Mutating a nanobody against L-ectoine synthase

The surface this nanobody covers on L-ectoine synthase, an enzyme from Alphaproteobacteria, runs from a helical stretch near the start of the chain across several strands and their adjoining loops. Every structure and outcome here is computed, and none comes from a binding measurement.

Target sequence: MIVRDFNKIIKDERERVVSDAQWSSVRMLLADDGMGFSFHITFLEPGSEHTFEYKNHFESVYCMQGKGSITDIATGETHEIKPGVMYALDKHDRHILRAEEELVMACCFNPPVTGKEVHQADGSYALESA

Starting nanobody: QVKLEESGGGLVQAGGSLRLSCAASGSTFSLMWMGWFRQAPGKEREFVADIGGLFGDPYYADSVKGRFTIYRDNYKNTVYLQMNSLKPEDTAVYYCNAFYLPDLRDYWGQGTQVTVSS

This is the structural model for those sequences.
Amino acid sequence: MIVRDFNKIIKDERERVVSDAQWSSVRMLLADDGMGFSFHITFLEPGSEHTFEYKNHFESVYCMQGKGSITDIATGETHEIKPGVMYALDKHDRHILRAEEELVMACCFNPPVTGKEVHQADGSYALESA
Amino acid sequence: QVKLEESGGGLVQAGGSLRLSCAASGSTFSLMWMGWFRQAPGKEREFVADIGGLFGDPYYADSVKGRFTIYRDNYKNTVYLQMNSLKPEDTAVYYCNAFYLPDLRDYWGQGTQVTVSS
């Protein structure tokens, strides 16, 4: 059984926190935990807008708090994000994520991230060799 | 840019109470993990208490547990430290701290003096 406390991570394990301008990710499960997926709490500042594409991972995202939108670039369709909404990038969909209010989201990646990735110029994470 | 403004320090008799306040501005309050440290003359700065932004769980140093209560008011962008049953050994400059997730930096207030007389 693995148990991690978000507040303990913020205090004692800040290497698990990754920040990039207007977003932050707190890594609660990573590839070396052996779960087959990684699990993160992601924060976006109000007014932020980011284009992402996760070519090497499927991502599932659940909105815990806030308000924003996600635009599917391939179709041009925009969906509202609010507490209780989830989205899944089942085709590694390139998308625009916007925060009207601060967004707090639970994110799951499969295959998992290692926690050492940086976003590529195209908004993706490179796949780490396991 | 995160700015922290402390208030509420002062002189109090042993057994008394004070409430410290730390008002935060300049950035998104809910992305700040905030707390209090203190430093007595000639001693190292020591942790007192902290509280998370989203998951509001307070955590306390053993020396203050049961006597101090930390809480936040998201409407006022303020973190409070309620200090009860004060002892002379609680005499120190109390510093507000905020860890701001988007830039991964700690920010500090200028400190507020708490003096507990016998």

Numbering is sequential along each chain, with no antibody scheme. Target residues are always marked as such, and all others belong to the binder. Each round is compared with the baseline, the best design so far, which changes only when a variant beats it.

Round 1. Problem: Does F55I give this binder better predicted affinity than the baseline has? Solution: No, about equal affinity. F55, in CDR2, rests against target F6 and M64. Isoleucine keeps target F6 and trades M64 for F43, while W33 loses its hydrogen bond to target N7 and D50 gains a salt bridge to target K11. These exchanges appear to cancel, and F55 stays.

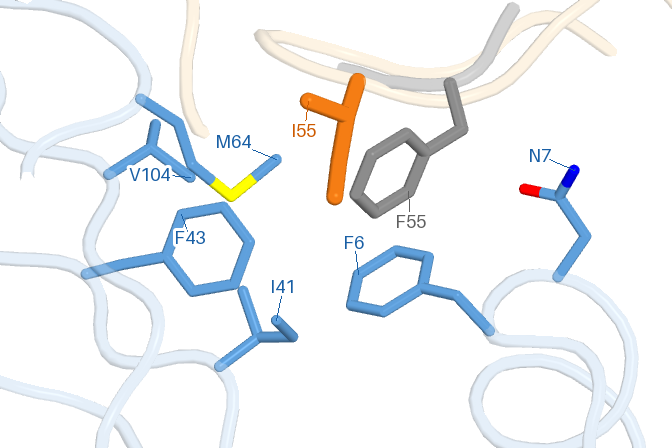
F55I near target F6, F43 and M64, with the old side chain gray, the new one orange and target residues blue. These views use one predicted model apiece and draw its polar contacts as dashes; the text counts only contacts that most of the models share.

Round 2. Problem: Is L54D/D57E/P102G bad news for predicted binding? Solution: No, neither good nor bad. In CDR2, L54 gives up nonpolar contact with target F43 and V104 for a negative charge near target E102, while position 57 only grazes target N7 either way. In CDR3, G102 exchanges proline's contact with target E45 for a backbone hydrogen bond to target S19. Gains may mask losses, and none of the three is kept.

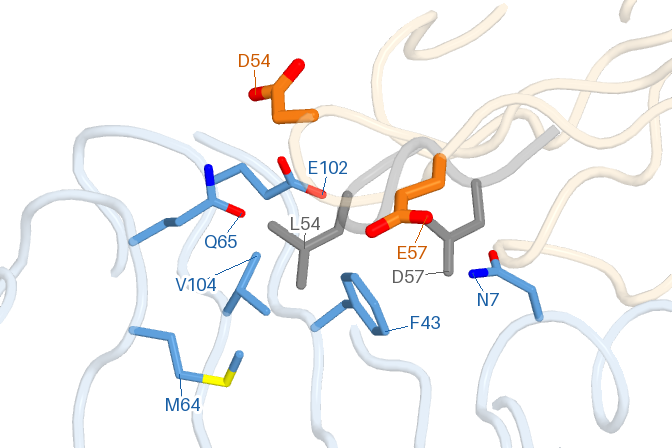
L54D/D57E with target N7, F43, E102 and V104.

Round 3. Problem: Would swapping the baseline for the F55L variant improve our hit? Solution: No, the prediction is a lateral change. Leucine reaches the same target F6 and M64 as phenylalanine, suggesting that nonpolar bulk can stand in for the ring here.

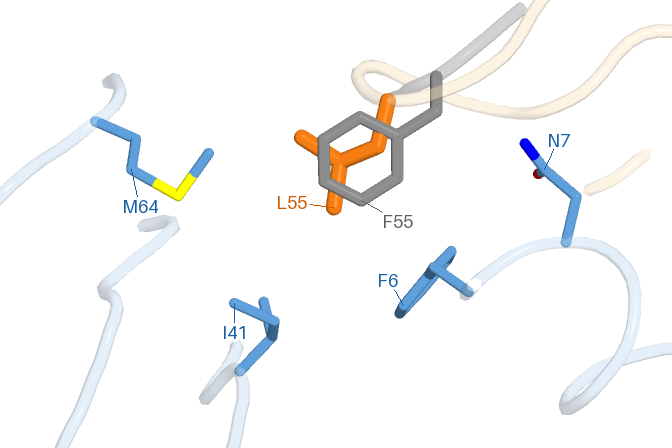
F55L with target F6, N7 and M64.

Round 4. Problem: Does binding survive F55D intact? Solution: No, it is predicted to weaken. The variant cannot be placed reliably on the target, so its contacts are unknown. A plausible reason is that aspartate, short and charged, is costly to bury beside target F6 and M64, where both nonpolar substitutes were tolerated.

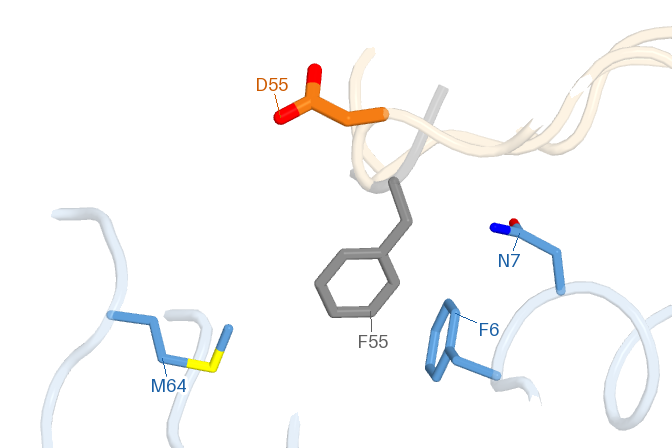
F55D with target F6, N7 and M64.

Round 5. Problem: What does W33Y/P102Y do to predicted affinity? Solution: It raises it, and this variant becomes the baseline. Proline 102 touches only target E45, whereas tyrosine lies against target Q22, W23, S24, F43 and E45. It also hydrogen-bonds to target E102, to the backbone of target L44 and E45, and through its own backbone to target S19. In CDR1, Y33 keeps tryptophan's contact with target I10 but loses target F6, F43 and the hydrogen bond to N7. The contacts point toward Y102, although this round cannot separate the two mutations.

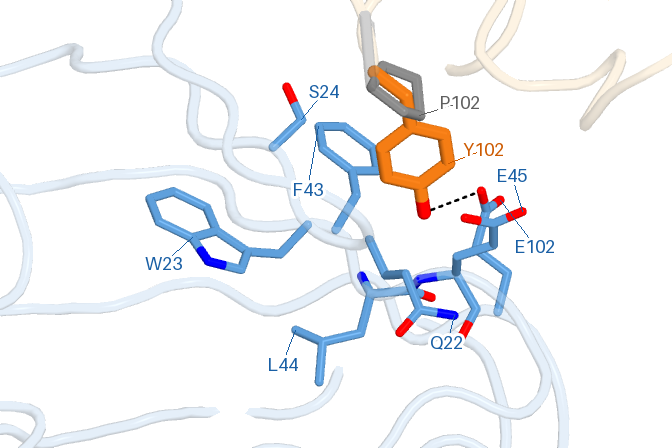
P102Y with target Q22, W23, S24, F43, L44, E45 and E102.

Round 6. Problem: Does F29S/S30G give better affinity than the baseline has? Solution: Yes, better predicted affinity, and both mutations are carried forward. F29 has no lasting target contact, but S29 meets target P46. G30 gives up serine's hydrogen bond to target E102, and nearby M32 settles against target F6, I10 and F43. Smaller residues may let CDR1 reposition, though neither mutation can be credited alone.

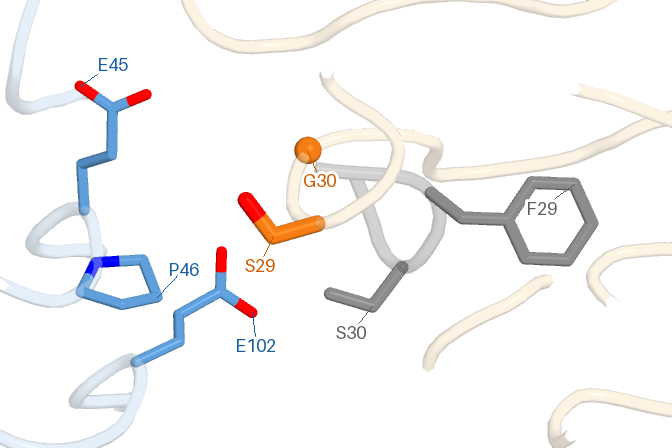
F29S/S30G with target E45, P46 and E102.

Round 7. Problem: Is D103Q bad news for binding? Solution: Yes, the modelled news is bad. Both residues merely brush target S19, but the CDR3 neighbours lose backbone hydrogen bonds, L101 to target S24 and Y102 to target S19. F55 also leaves target F6. Aspartate may help hold the loop in shape, a role that needs little target contact.

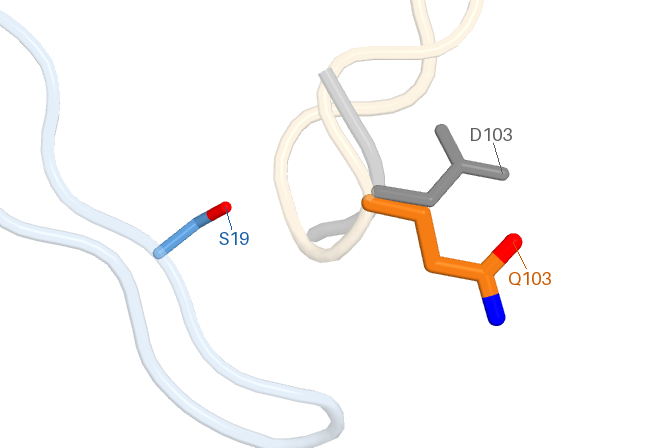
D103Q beside target S19.

Round 8. Problem: Would moving to the F99I/D106G variant improve our hit? Solution: No, it is a large predicted setback. In CDR3, F99 lies against target I10 and R14, and isoleucine retains only the latter. Glycine removes the salt bridge from D106 to target R14. Y33 also loses a hydrogen bond to that arginine, and Y102 its backbone bond to target S19. The partners of target R14 seem important as a group, but the blame cannot be divided.

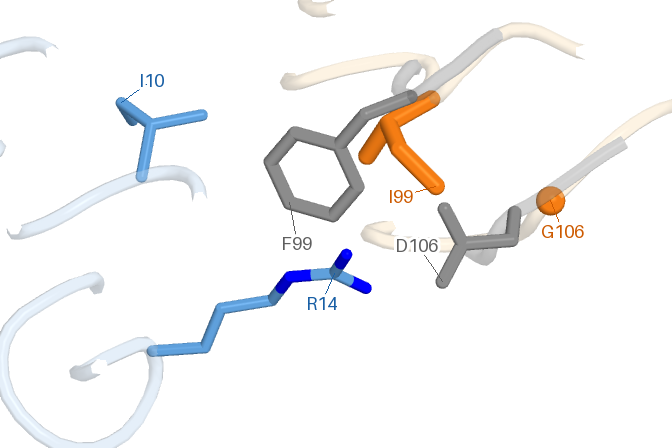
F99I/D106G with target I10 and R14.

Round 9. Problem: Does binding survive F55I intact on the present baseline? Solution: No, it is predicted to weaken. Isoleucine now loses both target F6 and M64, offering only a backbone hydrogen bond to target N7, and L54 also slips off target F6. The same mutation was neutral in round 1, where it kept target F6, so its fit apparently depends on the surrounding loops.

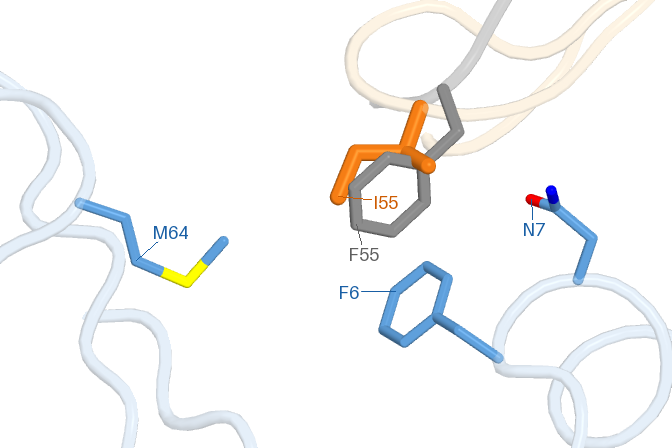
F55I with target F6, N7 and M64.

Round 10. Problem: What does D50S/L104I do to affinity? Solution: It leaves the predicted affinity alone. In CDR2, serine gives up the salt bridge from D50 to target K11. In CDR3, isoleucine keeps leucine's contacts with target V17 and S19 and adds V18. Either the bridge is worth little or the extra packing offsets its loss, and the baseline stands.

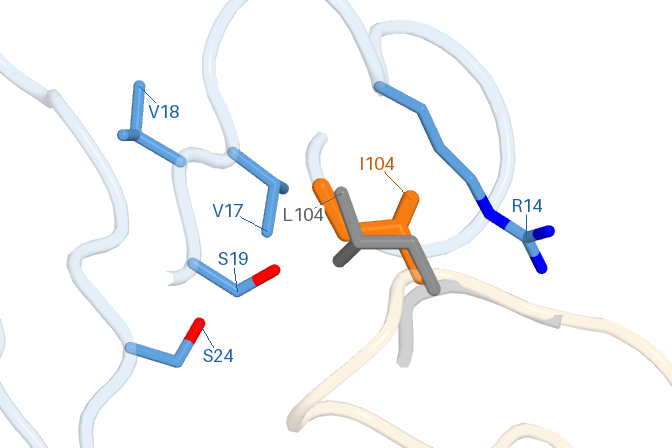
L104I with target V17, V18 and S19.

Round 11. Problem: Does M32G give better affinity than the baseline has? Solution: Yes, better computed affinity, so G32 joins the baseline. Methionine lies against target F6, I10 and F43, while glycine scarcely reaches even I10. S29 gains contact with target E102, but the contacts do not really explain the improvement. Glycine may relieve crowding or strain in CDR1.

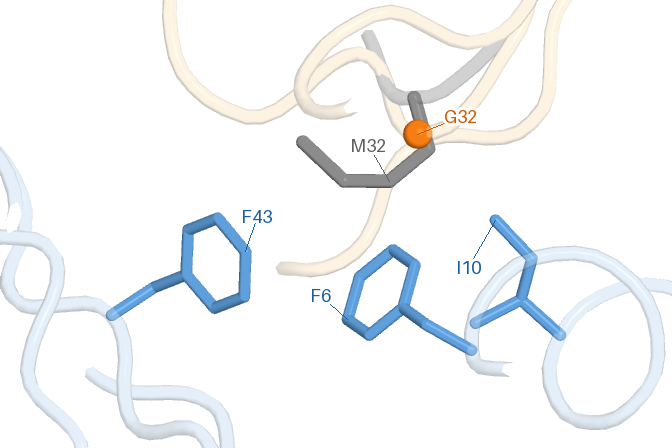
M32G with target F6, I10 and F43.

Round 12. Problem: Is S29L/Y102I bad news for predicted binding? Solution: Yes, it is bad news. L29 keeps target E102 but loses P46. I102 keeps the backbone bond to target S19 and touches target W23 and E45, but loses tyrosine's other packing and hydrogen bonds. That is the likelier cause, since a short, branched side chain cannot span the same surface, though S29L may contribute.

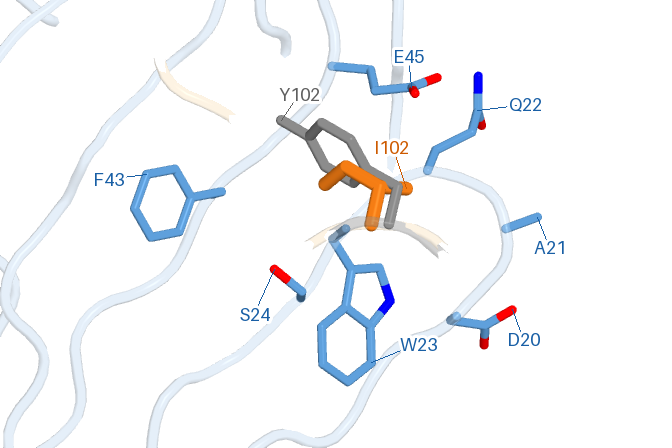
Y102I with target Q22, W23, S24, F43 and E45.

Round 13. Problem: Would swapping the baseline for the G30N variant improve our hit? Solution: No, the predicted change is lateral. Glycine already hydrogen-bonds to target E102 through its backbone, and asparagine bonds to and rests against the same residue. S29 trades target P46 and E102 for a hydrogen bond to target E45. One polar arrangement seems to replace another of similar worth, and G30 remains.

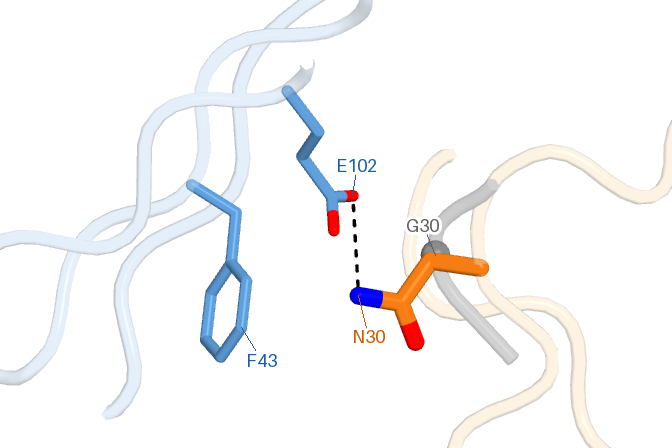
G30N with target F43 and E102.

Round 14. Problem: Does binding survive Y102H intact? Solution: No, it weakens in the model. Histidine still meets target W23, S24, F43 and E45, and hydrogen-bonds to target S24 and E45. It loses target Q22, L44 and E102, however, and the backbone bond to target S19 passes to L101. The smaller ring probably lacks tyrosine's reach.

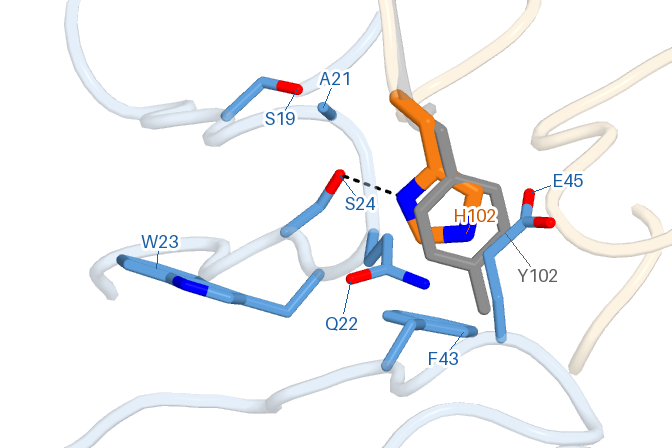
Y102H with target S19, W23, S24, F43 and E45.

Round 15. Problem: What does Y102L do to predicted affinity? Solution: It reduces it sharply. Of all tyrosine's contacts, leucine keeps only target W23 and the backbone bond to target S19. This single mutation shows that being nonpolar is not enough here, presumably because the site needs both a flat ring and a polar tip.

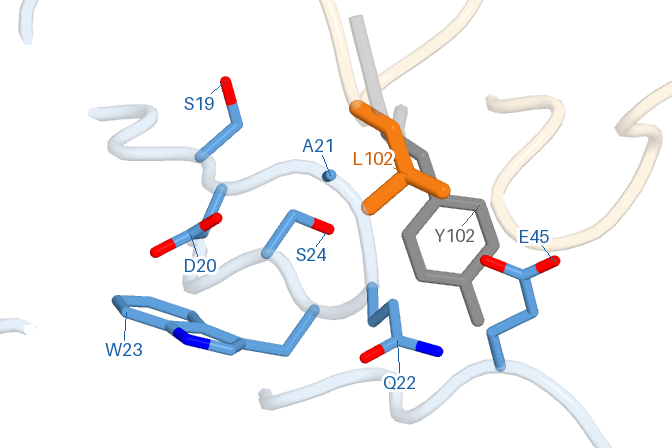
Y102L with target S19, Q22, W23, S24 and E45.

Round 16. Problem: Does S29H/G52N give better affinity than the baseline has? Solution: No, about equal predicted affinity. H29 keeps target P46 but loses E102. In CDR2, N52 hydrogen-bonds to target N7, which glycine hardly reaches. Such a bond may gain little because it replaces bonds to water, and neither mutation is retained.

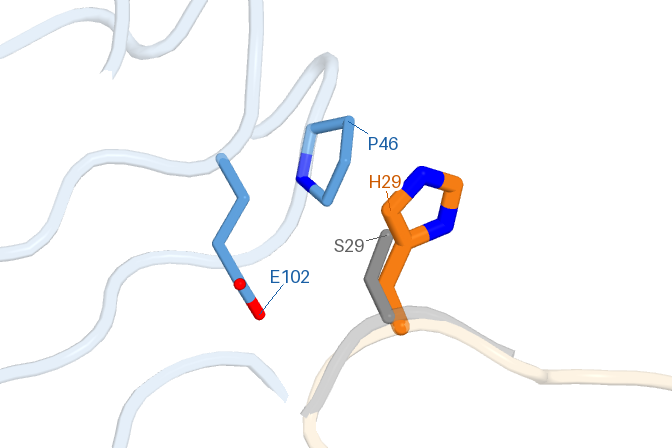
S29H with target P46 and E102.

Round 17. Problem: Is L101V/Y102F bad news for binding? Solution: Yes, the prediction is bad news. V101 preserves leucine's contact with target F43 and its backbone bond to target S24. F102 preserves the ring packing and even adds target A21, but the hydrogen bonds to target L44, E45 and E102 vanish. This suggests that the tyrosine hydroxyl matters, although a cost from L101V cannot be excluded.

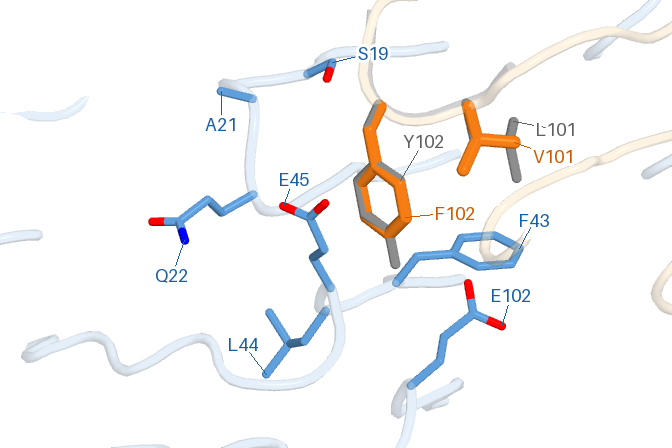
L101V/Y102F with target A21, Q22, F43, L44, E45 and E102.

Round 18. Problem: Would moving to the L31I/G53I/F99Y variant improve our hit? Solution: Yes, a predicted improvement, and all three are kept. Positions 31 in CDR1 and 53 in CDR2 have no lasting target contact before or after, and Y99 meets target I10 and R14 just as phenylalanine does. Elsewhere, G56 gains a backbone bond to target N7, D50 nestles against target K11 and L101 reaches target I10, while L54 leaves target F6 and V104. The benefit may come from loops resettling, and no single mutation can claim it.

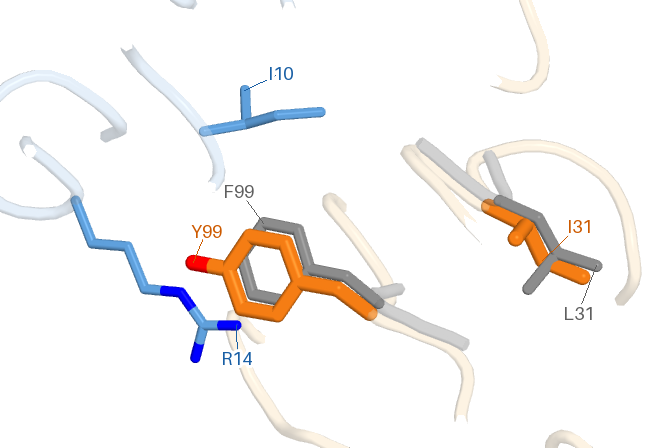
L31I/F99Y with target I10 and R14.

The round 18 variant is the best design overall. It carries F29S/S30G/L31I/M32G/W33Y/G53I/F99Y/P102Y, has a confidently modelled interface, and is predicted to bind far better than the starting nanobody.

Final nanobody: QVKLEESGGGLVQAGGSLRLSCAASGSTSGIGYMGWFRQAPGKEREFVADIGILFGDPYYADSVKGRFTIYRDNYKNTVYLQMNSLKPEDTAVYYCNAYYLYDLRDYWGQGTQVTVSS

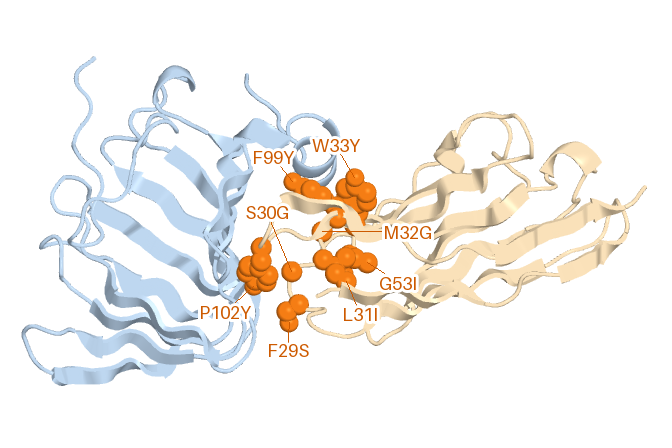
The whole final complex, with the target pale blue, the binder pale orange and side chains that differ from the start shown as orange spheres.

What, then, does this target want? The predictions most clearly favor tyrosine at binder position 102, with its ring against target Q22 to S24 and F43 to E45, and its hydroxyl available for hydrogen bonds. Around target I10 and R14, they favor an aromatic residue at 99 together with the negative charge of D106, with Y33 alongside. Target F6 and M64 suit a large nonpolar residue at 55, most dependably phenylalanine. L101 and L104 supply further nonpolar contact, with target F43 and V17 respectively.

The predictions also favor glycine at 32, accept small residues at 29 and 30, and prefer aspartate to glutamine at 103. They count against a negative charge at 55, smaller or nonpolar replacements for Y102, and stripping away the partners of target R14. Extra contacts alone are a poor guide, since added hydrogen bonds can leave predicted affinity unchanged and removing a well-packed side chain can raise it.